User: The target is the bacterial RNA-binding protein KhpA, numbered sequentially along the chain shown: MEALVKHLVQALVDYPEAVEVRIKESDTAVNVTVQVAGEDMGKIIGKQGRIANALRTVLKAVGARMHKKVYVEIVE
The starting binder is a nanobody, numbered the same way along its own chain: QVQLVESGGGLVQAGGSLKVSCAASGRTLSKFIIAWFRQAPGKEREFVSGITWKGNTFYADSVKGRFTISRDNTKNTVSLQMDSLKPEDTAVYYCAAGEKWDIDRGWPSDDAYWGQGTQVTVSS

Structure prediction before any mutation:
Amino acid sequence: MEALVKHLVQALVDYPEAVEVRIKESDTAVNVTVQVAGEDMGKIIGKQGRIANALRTVLKAVGARMHKKVYVEIVE
Amino acid sequence: QVQLVESGGGLVQAGGSLKVSCAASGRTLSKFIIAWFRQAPGKEREFVSGITWKGNTFYADSVKGRFTISRDNTKNTVSLQMDSLKPEDTAVYYCAAGEKWDIDRGWPSDDAYWGQGTQVTVSS
């Protein structure tokens, strides 16, 4: 699943080599950390970006399967 | 705990300029992304501009070339210089500081810090 999210983000950013994804599951939540280049941060801020929408679709499906809240942290 | 206070709003004629500032108290902003959002009456709050901890800037398409965001981590402030203002820019402008992205709302998540807002009004 980390690789799927990573490949999705890499297809949509200008600096794919900087993309890393980590997923940590706790008893109450799934915590996803996505690292992107600072230049790509604007592509994921707000509701309406293509990257935000794609991540939302995939990660909501993950949360529903696991019956846990999904939190995403995006870092540079 | 961080408290954010916006200032610098006001009334300006179309084509004019205005600078809004966001000051933090309590803690430094050095790890946060800082962004400006705005909300006009009857509309959803929309992203305007943001700046990363490392100083990378990004802008909504509607403001590119007219607005400039800057940050001074030593003074714990972020400013938005707004030039070539249009009546469509009329809104309450909010600054936000956060690290996390929410899958339903985008950035920032619901644990972000928000200011109270400053009104910017652009007359035709």
All the structures here, and every gain, loss or absence of change in affinity, are computational estimates rather than measurements.
Trial 1 combines F58N + I103V + D104L, one mutation in the binder's CDR2 and two in its CDR3. How does it compare with the starting design?

Expert: The combination is predicted to be neutral, so the starting design stays the working design. Binder Phe58 lies against target Met41, Gly42 and Ile45; Asn58 gives up Met41 but adds a side-chain hydrogen bond to the backbone of Gly42. Binder Ile103 sits on target Leu59, Lys60 and Val70, while Val103, in a shifted pose, reaches Leu55, Val72 and Ile74 instead. Asp104 loses its salt bridge with target Lys60, and Leu104 only grazes Leu59 and Val70. A likely reading is that new polar and greasy contacts offset the lost charge pair, though the three effects can't be separated.

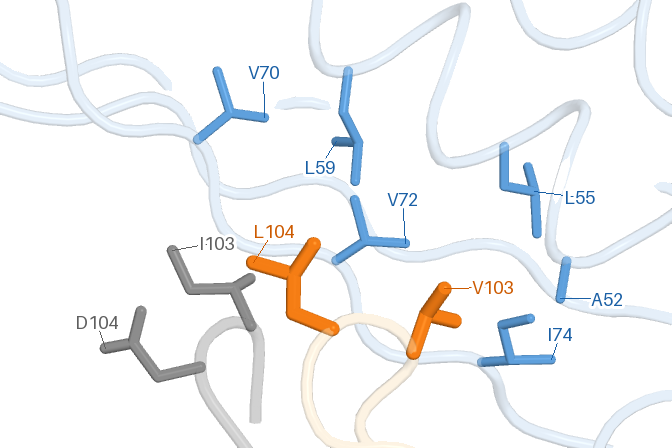
Close-up of I103V + D104L with the old binder laid onto the new pose, old side chains in gray, new ones in orange, and target residues including Leu55, Leu59, Val70, Val72 and Ile74 in blue. Only one of the repeated predictions is pictured each time, with dashes for its possible hydrogen bonds; the description keeps to bonds found in a majority of the models.

User: Trial 2 is K54Y, in CDR2 of the working design. What does an aromatic ring do there?

Expert: It comes out behind in the prediction, and Lys54 is kept. In the working design, Lys54 lies along target Glu76, and its backbone hydrogen-bonds to the same residue. With Tyr54 the model doesn't settle on a reliable placement, so there are no new contacts to compare. The probable cost is charge: lysine is positive beside an acidic glutamate, and tyrosine is neutral.

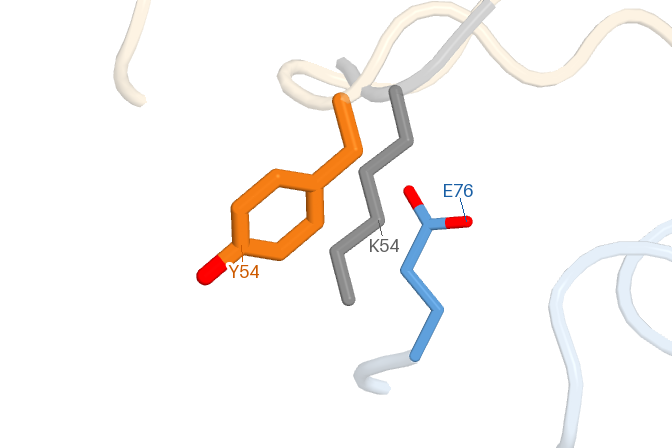
Close-up of K54Y beside target Glu76.

User: Trial 3 is T52L + F58M + I103F. That makes two CDR2 positions and one CDR3 position more hydrophobic or differently shaped. Does the working design improve?

Expert: No, predicted affinity is lower, and none of the three is carried forward. Thr52 touches target Met41 and Glu76 and hydrogen-bonds to Glu76, which leucine's side chain cannot do. Phe58 covers target Met41, Gly42 and Ile45, and Ile103 rests on Leu59, Lys60 and Val70. The triple mutant has no dependable modelled pose, so its replacement contacts are unknown. Losing the polar partner for Glu76 may contribute, but the trial can't assign blame to one mutation.

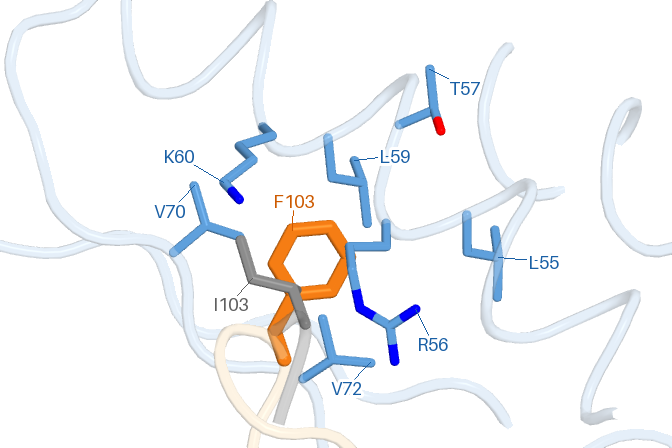
Close-up of I103F, with target Leu55, Arg56, Leu59, Lys60, Val70 and Val72 among the residues drawn.

User: Trial 4 is D104T, alone, in CDR3. Does the working design depend on that aspartate?

Expert: Apparently not much: the mutation is predicted to be neutral, and the working design keeps Asp104. The aspartate's salt bridge with target Lys60 disappears, and Thr104 rests against target Arg56 instead. The pose also shifts, costing the backbone hydrogen bond from binder Lys54 to Glu76 and the contact between binder Trp101 and Val72. The contacts show mostly losses, so they don't explain why the prediction holds level. They do suggest that the Lys60 salt bridge is not essential here.

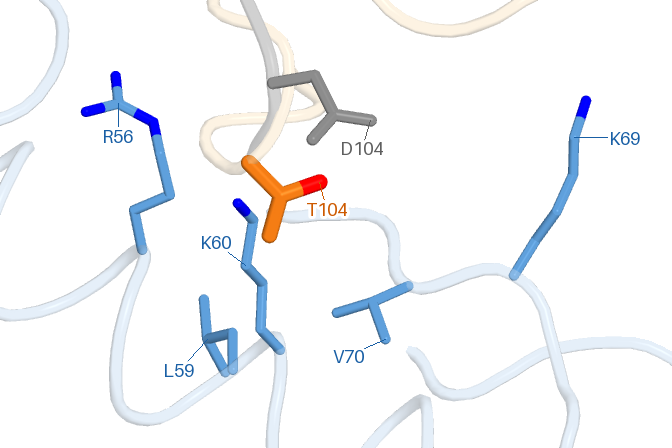
Close-up of D104T, with target Arg56, Leu59, Lys60, Lys69 and Val70.

User: Trial 5 is N56S, a smaller polar residue in CDR2. What happens?

Expert: N56S is predicted to bind more tightly, and it joins the working design. Asn56 sits against target Gly38, whereas Ser56 makes only light contact with Gly38, Met41 and Glu76. The clearer changes are in CDR3, where binder Asp102 forms a salt bridge with target Lys69 and rests on Tyr71, while Asp104 loses its salt bridge with Lys60. The new charge pair at Asp102 may help, but serine's own contacts don't account for the gain.

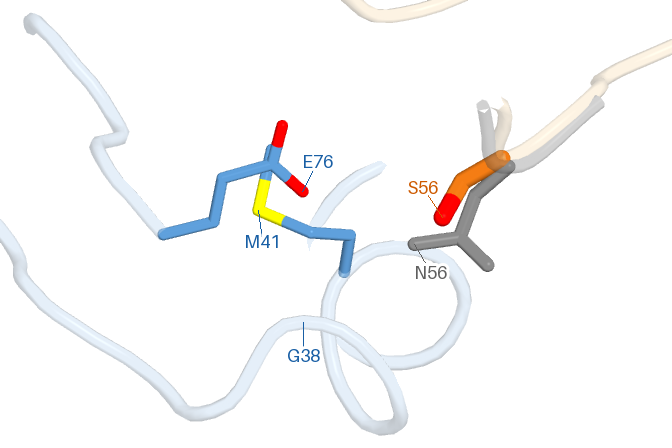
Close-up of N56S with the old binder laid onto the new pose, near target Gly38, Met41 and Glu76.

User: With Ser56 in place, trial 6 is D104M. Asp104 has lost its salt bridge, so is a long hydrophobic side chain better?

Expert: Not in this background: predicted affinity is lower, and Asp104 stays. Asp104 now only brushes target Lys60 and Lys69, while Met104 makes firmer contact with Leu59, Lys60 and Val72. Locally that looks like an improvement. The pose moves, however, and binder Lys54 loses its backbone hydrogen bond to Glu76 while Phe47 leaves Gln48. Those losses may matter, but the contacts as a whole don't clearly explain the result.

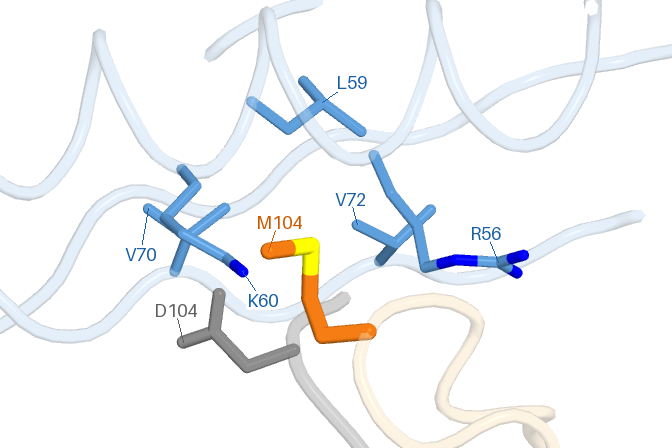
Close-up of D104M with the old binder laid onto the new pose, near target Arg56, Leu59, Lys60, Val70 and Val72.

User: Trial 7 is K54Y + F58V + D102T, two mutations in CDR2 and one in CDR3. How does the working design take it?

Expert: Badly: the combination is predicted to bind much more weakly, and all three are dropped. It removes Lys54 from beside target Glu76, shrinks the Phe58 side chain that covers Met41, Gly42 and Ile45, and takes away the Asp102 charge paired with Lys69. No trustworthy pose emerges for the variant. Losing two charged side chains and an aromatic surface together plausibly explains the size of the drop, but not each mutation's share.

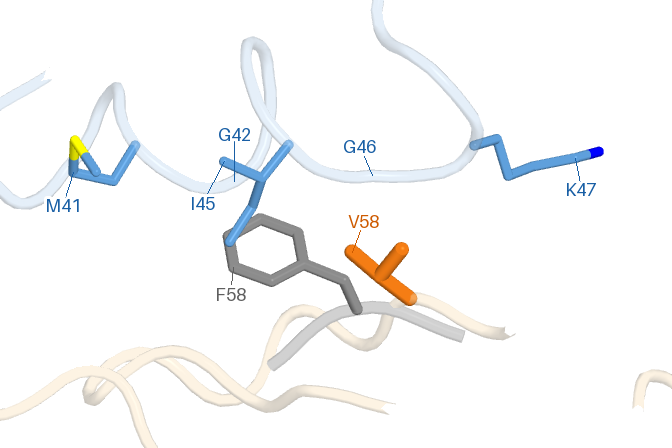
Close-up of F58V, with target Met41, Gly42, Ile45, Gly46 and Lys47.

User: Trial 8 is P108S, late in CDR3. Does that position matter to the working design?

Expert: It seems to, since P108S comes out behind in the prediction and Pro108 is retained. Neither residue has a steady contact with the target, so any effect must be indirect. In the shifted pose, binder Ser56 gains a hydrogen bond to target Glu76 and Thr52 touches that residue too, but Lys54 loses its backbone hydrogen bond there. With gains and losses mixed, the contacts give no clear reason for the decline.

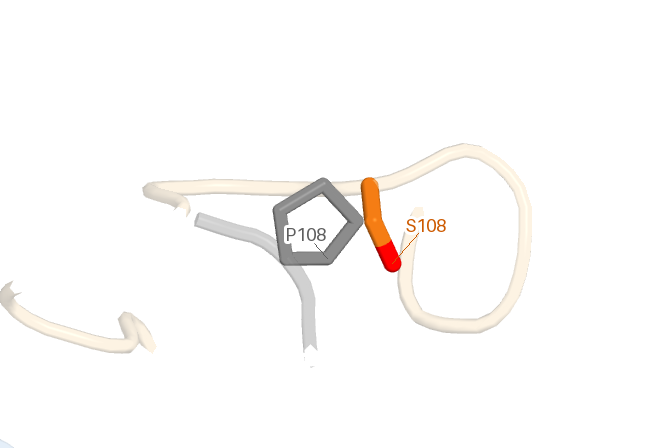
Close-up of P108S, where no target residue is close enough to be drawn.

User: Trial 9 is D102S, in CDR3. Can a small, uncharged residue replace that aspartate?

Expert: The mutation is predicted to be deleterious, so the working design keeps Asp102. The aspartate pairs with target Lys69 and rests on Tyr71; Ser102 has only a faint contact with Val72, in a different overall pose. Serine is polar but carries no charge, so it cannot replace the salt bridge. That is the likeliest local reason, although the change of pose may add to it.

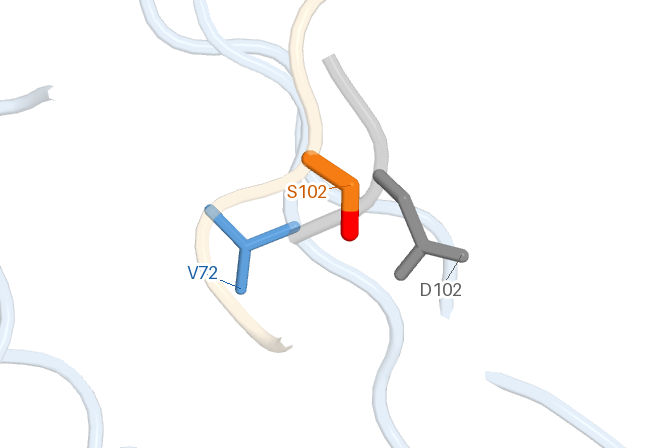
Close-up of D102S with the old binder laid onto the new pose, near target Val72.

User: Trial 10 is I103Y, also in CDR3. Is there room for an aromatic side chain?

Expert: The prediction suggests not: I103Y is expected to bind more weakly, and Ile103 remains. In the working design, Ile103 nestles among target Arg56, Leu59, Lys60 and Val70, with a backbone-to-backbone hydrogen bond to Val70. The model offers no clear placement for Tyr103. Tyrosine is bulkier than isoleucine and brings a polar hydroxyl, so a poor fit in this largely hydrophobic spot is a reasonable inference.

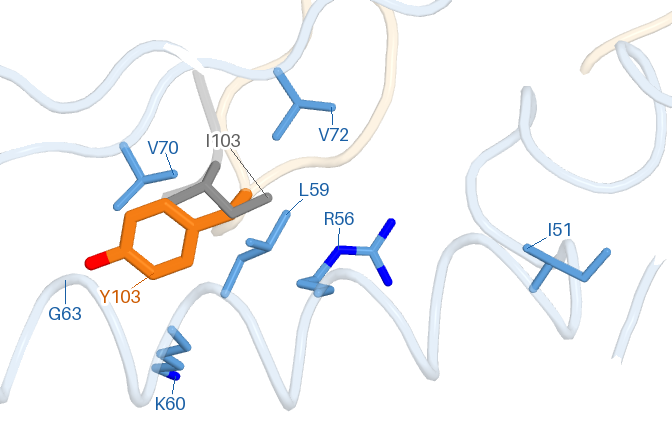
Close-up of I103Y, with target Ile51, Arg56, Leu59, Lys60, Gly63, Val70 and Val72.

User: Trial 11 is T52N + Y59E + D102R, which changes two CDR2 residues and reverses the charge at 102. What is the outcome?

Expert: Predicted affinity is far lower, and the working design is unchanged. Thr52 hydrogen-bonds to target Glu76, Tyr59 lightly touches Lys47, and Asp102 pairs with Lys69. The variant has no well-defined pose from which to read new contacts. Arg102 would put a positive charge where the aspartate meets a positive lysine, a plausible source of repulsion. The other two mutations may contribute as well.

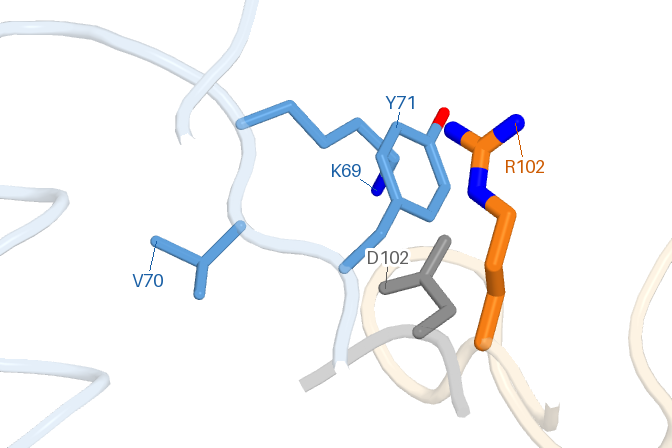
Close-up of D102R, with the variant laid onto the earlier design's pose near target Lys69, Val70 and Tyr71.

User: Trial 12 returns to CDR2 with K54S. Would a small polar residue do better than tyrosine did?

Expert: It also falls short: K54S is predicted to bind more weakly than the working design, so Lys54 stays. Serine is much shorter than lysine and has no positive charge to set beside target Glu76. Its pose isn't resolved with confidence, so the fate of the backbone hydrogen bond is unknown. Both replacements tried alone here remove the charge, and both lose predicted affinity.

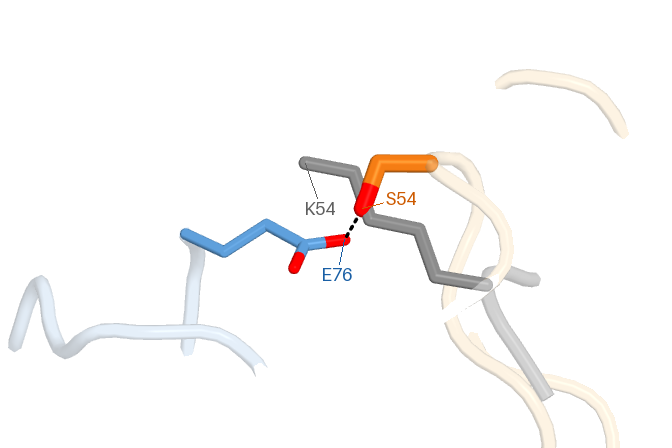
Close-up of K54S beside target Glu76.

User: Trial 13 is G98Q + K100R + W101Y, all in CDR3. How does this group fare?

Expert: It comes out ahead in the prediction, and all three mutations enter the working design. Gln98, like Gly98, has no steady target contact. Lys100 barely reaches target Asn31, Tyr71 and Val72, but Arg100 forms a salt bridge with Glu73. Trp101 touches Ile45, Ile51, Val72 and Ile74; Tyr101 keeps Ile45 and Ile74, adds Met41, and moves its backbone hydrogen bond from Val72 to Ile74. Binder Trp53 also gains Met41 and a backbone hydrogen bond to Glu76, though Asp102 loses its Lys69 salt bridge. The new Arg100 charge pair is a likely help, but the gain belongs to the group.

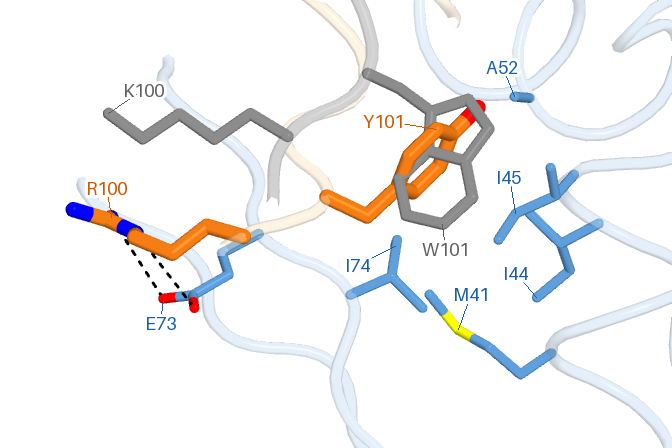
Close-up of K100R + W101Y with the old binder laid onto the new pose, near target Met41, Ile44, Ile45, Ala52, Glu73 and Ile74.

User: Trial 14 is W53N, in CDR2 of this new working design. Is the tryptophan needed?

Expert: The prediction favors keeping it: W53N has lower predicted affinity and is not adopted. Trp53 spreads over target Met41, Val75 and Glu76, and its backbone hydrogen-bonds to Glu76. Asn53 merely skims Glu76, and binder Tyr101 also loses Met41. Thr52 and Ser56 pick up contacts with Glu76, but apparently not enough to compensate. The likely loss is the broad hydrophobic surface that a small polar asparagine cannot supply.

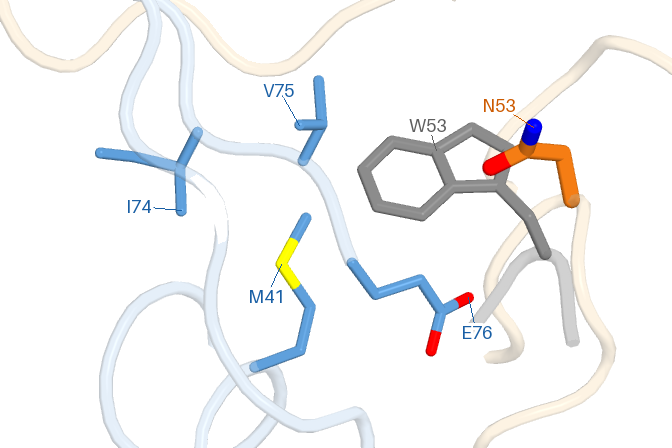
Close-up of W53N, with target Met41, Ile74, Val75 and Glu76.

User: Trial 15 is I103L, in CDR3. It swaps one aliphatic side chain for another of the same size. Does the shape matter?

Expert: It seems to, as I103L is predicted to be beneficial and becomes part of the working design. Ile103 now contacts target Leu55, Arg56, Val72 and Ile74. Leu103 keeps the first three, exchanges Ile74 for Ala52, and preserves the backbone hydrogen bonds to Arg56 and Val72. Binder Tyr101 also gains Ile44. A slightly better hydrophobic fit is a fair inference, since size and polarity hardly change.

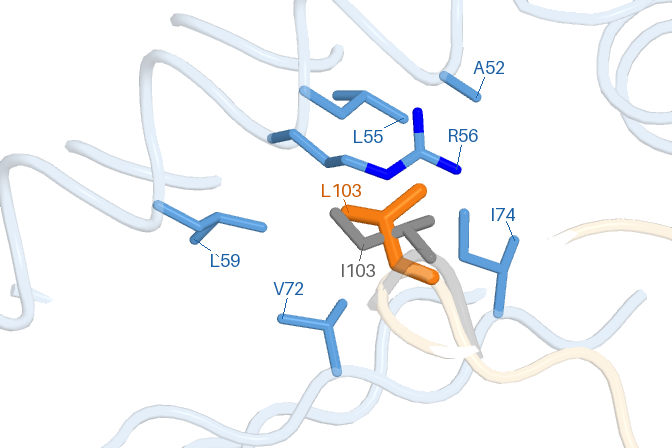
Close-up of I103L, with target Ala52, Leu55, Arg56, Leu59, Val72 and Ile74.

User: Trial 16 is I34T + S56Y + D104M, one mutation in each CDR. It brings methionine back to position 104, so does the changed background matter?

Expert: The combination is predicted to bind far more tightly, and all three mutations are accepted. Position 34 has no steady target contact before or after. Ser56 touches target Gly38, while Tyr56 covers both Gly38 and Glu39. Asp104 barely meets Tyr71, but Met104 lies across Arg56, Leu59, Lys60 and Val72. Nearby, the side chains of binder Tyr101 and Asp102 gain hydrogen bonds to the backbones of Gly46 and Val72. Larger contact surfaces at 56 and 104 probably help, yet no mutation can be credited alone. D104M was unfavorable by itself in an earlier background, so its value may depend on its surroundings.

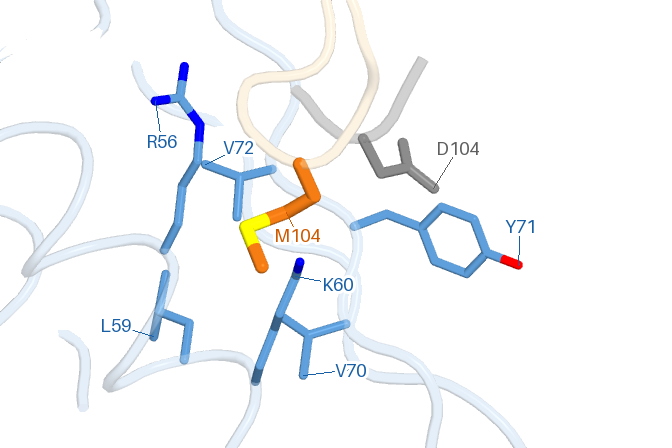
Close-up of D104M, with target Arg56, Leu59, Lys60, Val70, Tyr71 and Val72.

User: Which design is the overall best, and what does it carry?

Expert: The last working design is the best of the series, with much higher predicted affinity than the start. It carries I34T + N56Y + G98Q + K100R + W101Y + I103L + D104M, and its sequence is: QVQLVESGGGLVQAGGSLKVSCAASGRTLSKFITAWFRQAPGKEREFVSGITWKGYTFYADSVKGRFTISRDNTKNTVSLQMDSLKPEDTAVYYCAAQERYDLMRGWPSDDAYWGQGTQVTVSS

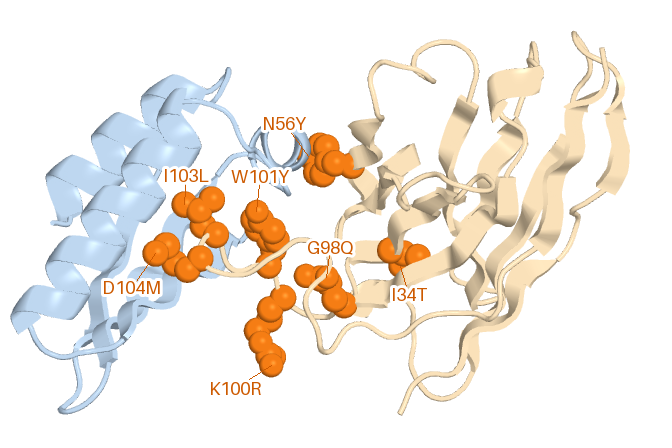
The whole final complex, with the target in pale blue, the binder in pale orange, and the side chains that differ from the start as orange spheres.

User: What, then, does this target want from a binder?

Expert: The predictions favor a hydrophobic core framed by well-placed charges. At the core, binder position 103 suits a medium-sized aliphatic side chain, with leucine ahead of isoleucine, against target Leu55, Arg56, Val72 and Ile74. Tyrosine there is unfavorable, and phenylalanine was part of a losing combination. Tyr101 works beside it against Ile44, Ile45 and Ile74, although it arrived with other mutations.

Around target Glu76, keep Lys54 for its positive charge, Trp53 for its broad surface over Met41, and probably Thr52 for its hydrogen bond. Phe58 is a sound default against Gly42 and Ile45: its replacements were never tested alone, and none of those combinations gained. Arg100 suits acidic Glu73, again with the credit shared.

Asp102 deserves protection. Serine is worse there, and threonine and arginine appeared in much weaker combinations. Its role varies, from pairing with Lys69 to hydrogen-bonding with the Val72 backbone.

Positions 56 and 104 depend more on context. Serine improves on asparagine at 56, and tyrosine features in the best design. At 104, threonine is neutral, while methionine loses in one background and belongs to a large gain in another. So avoid discarding charge beside Glu76, forcing an aromatic into position 103, or judging a mutation by its local contacts alone: Pro108 touches nothing steadily, yet replacing it with serine lowers predicted affinity.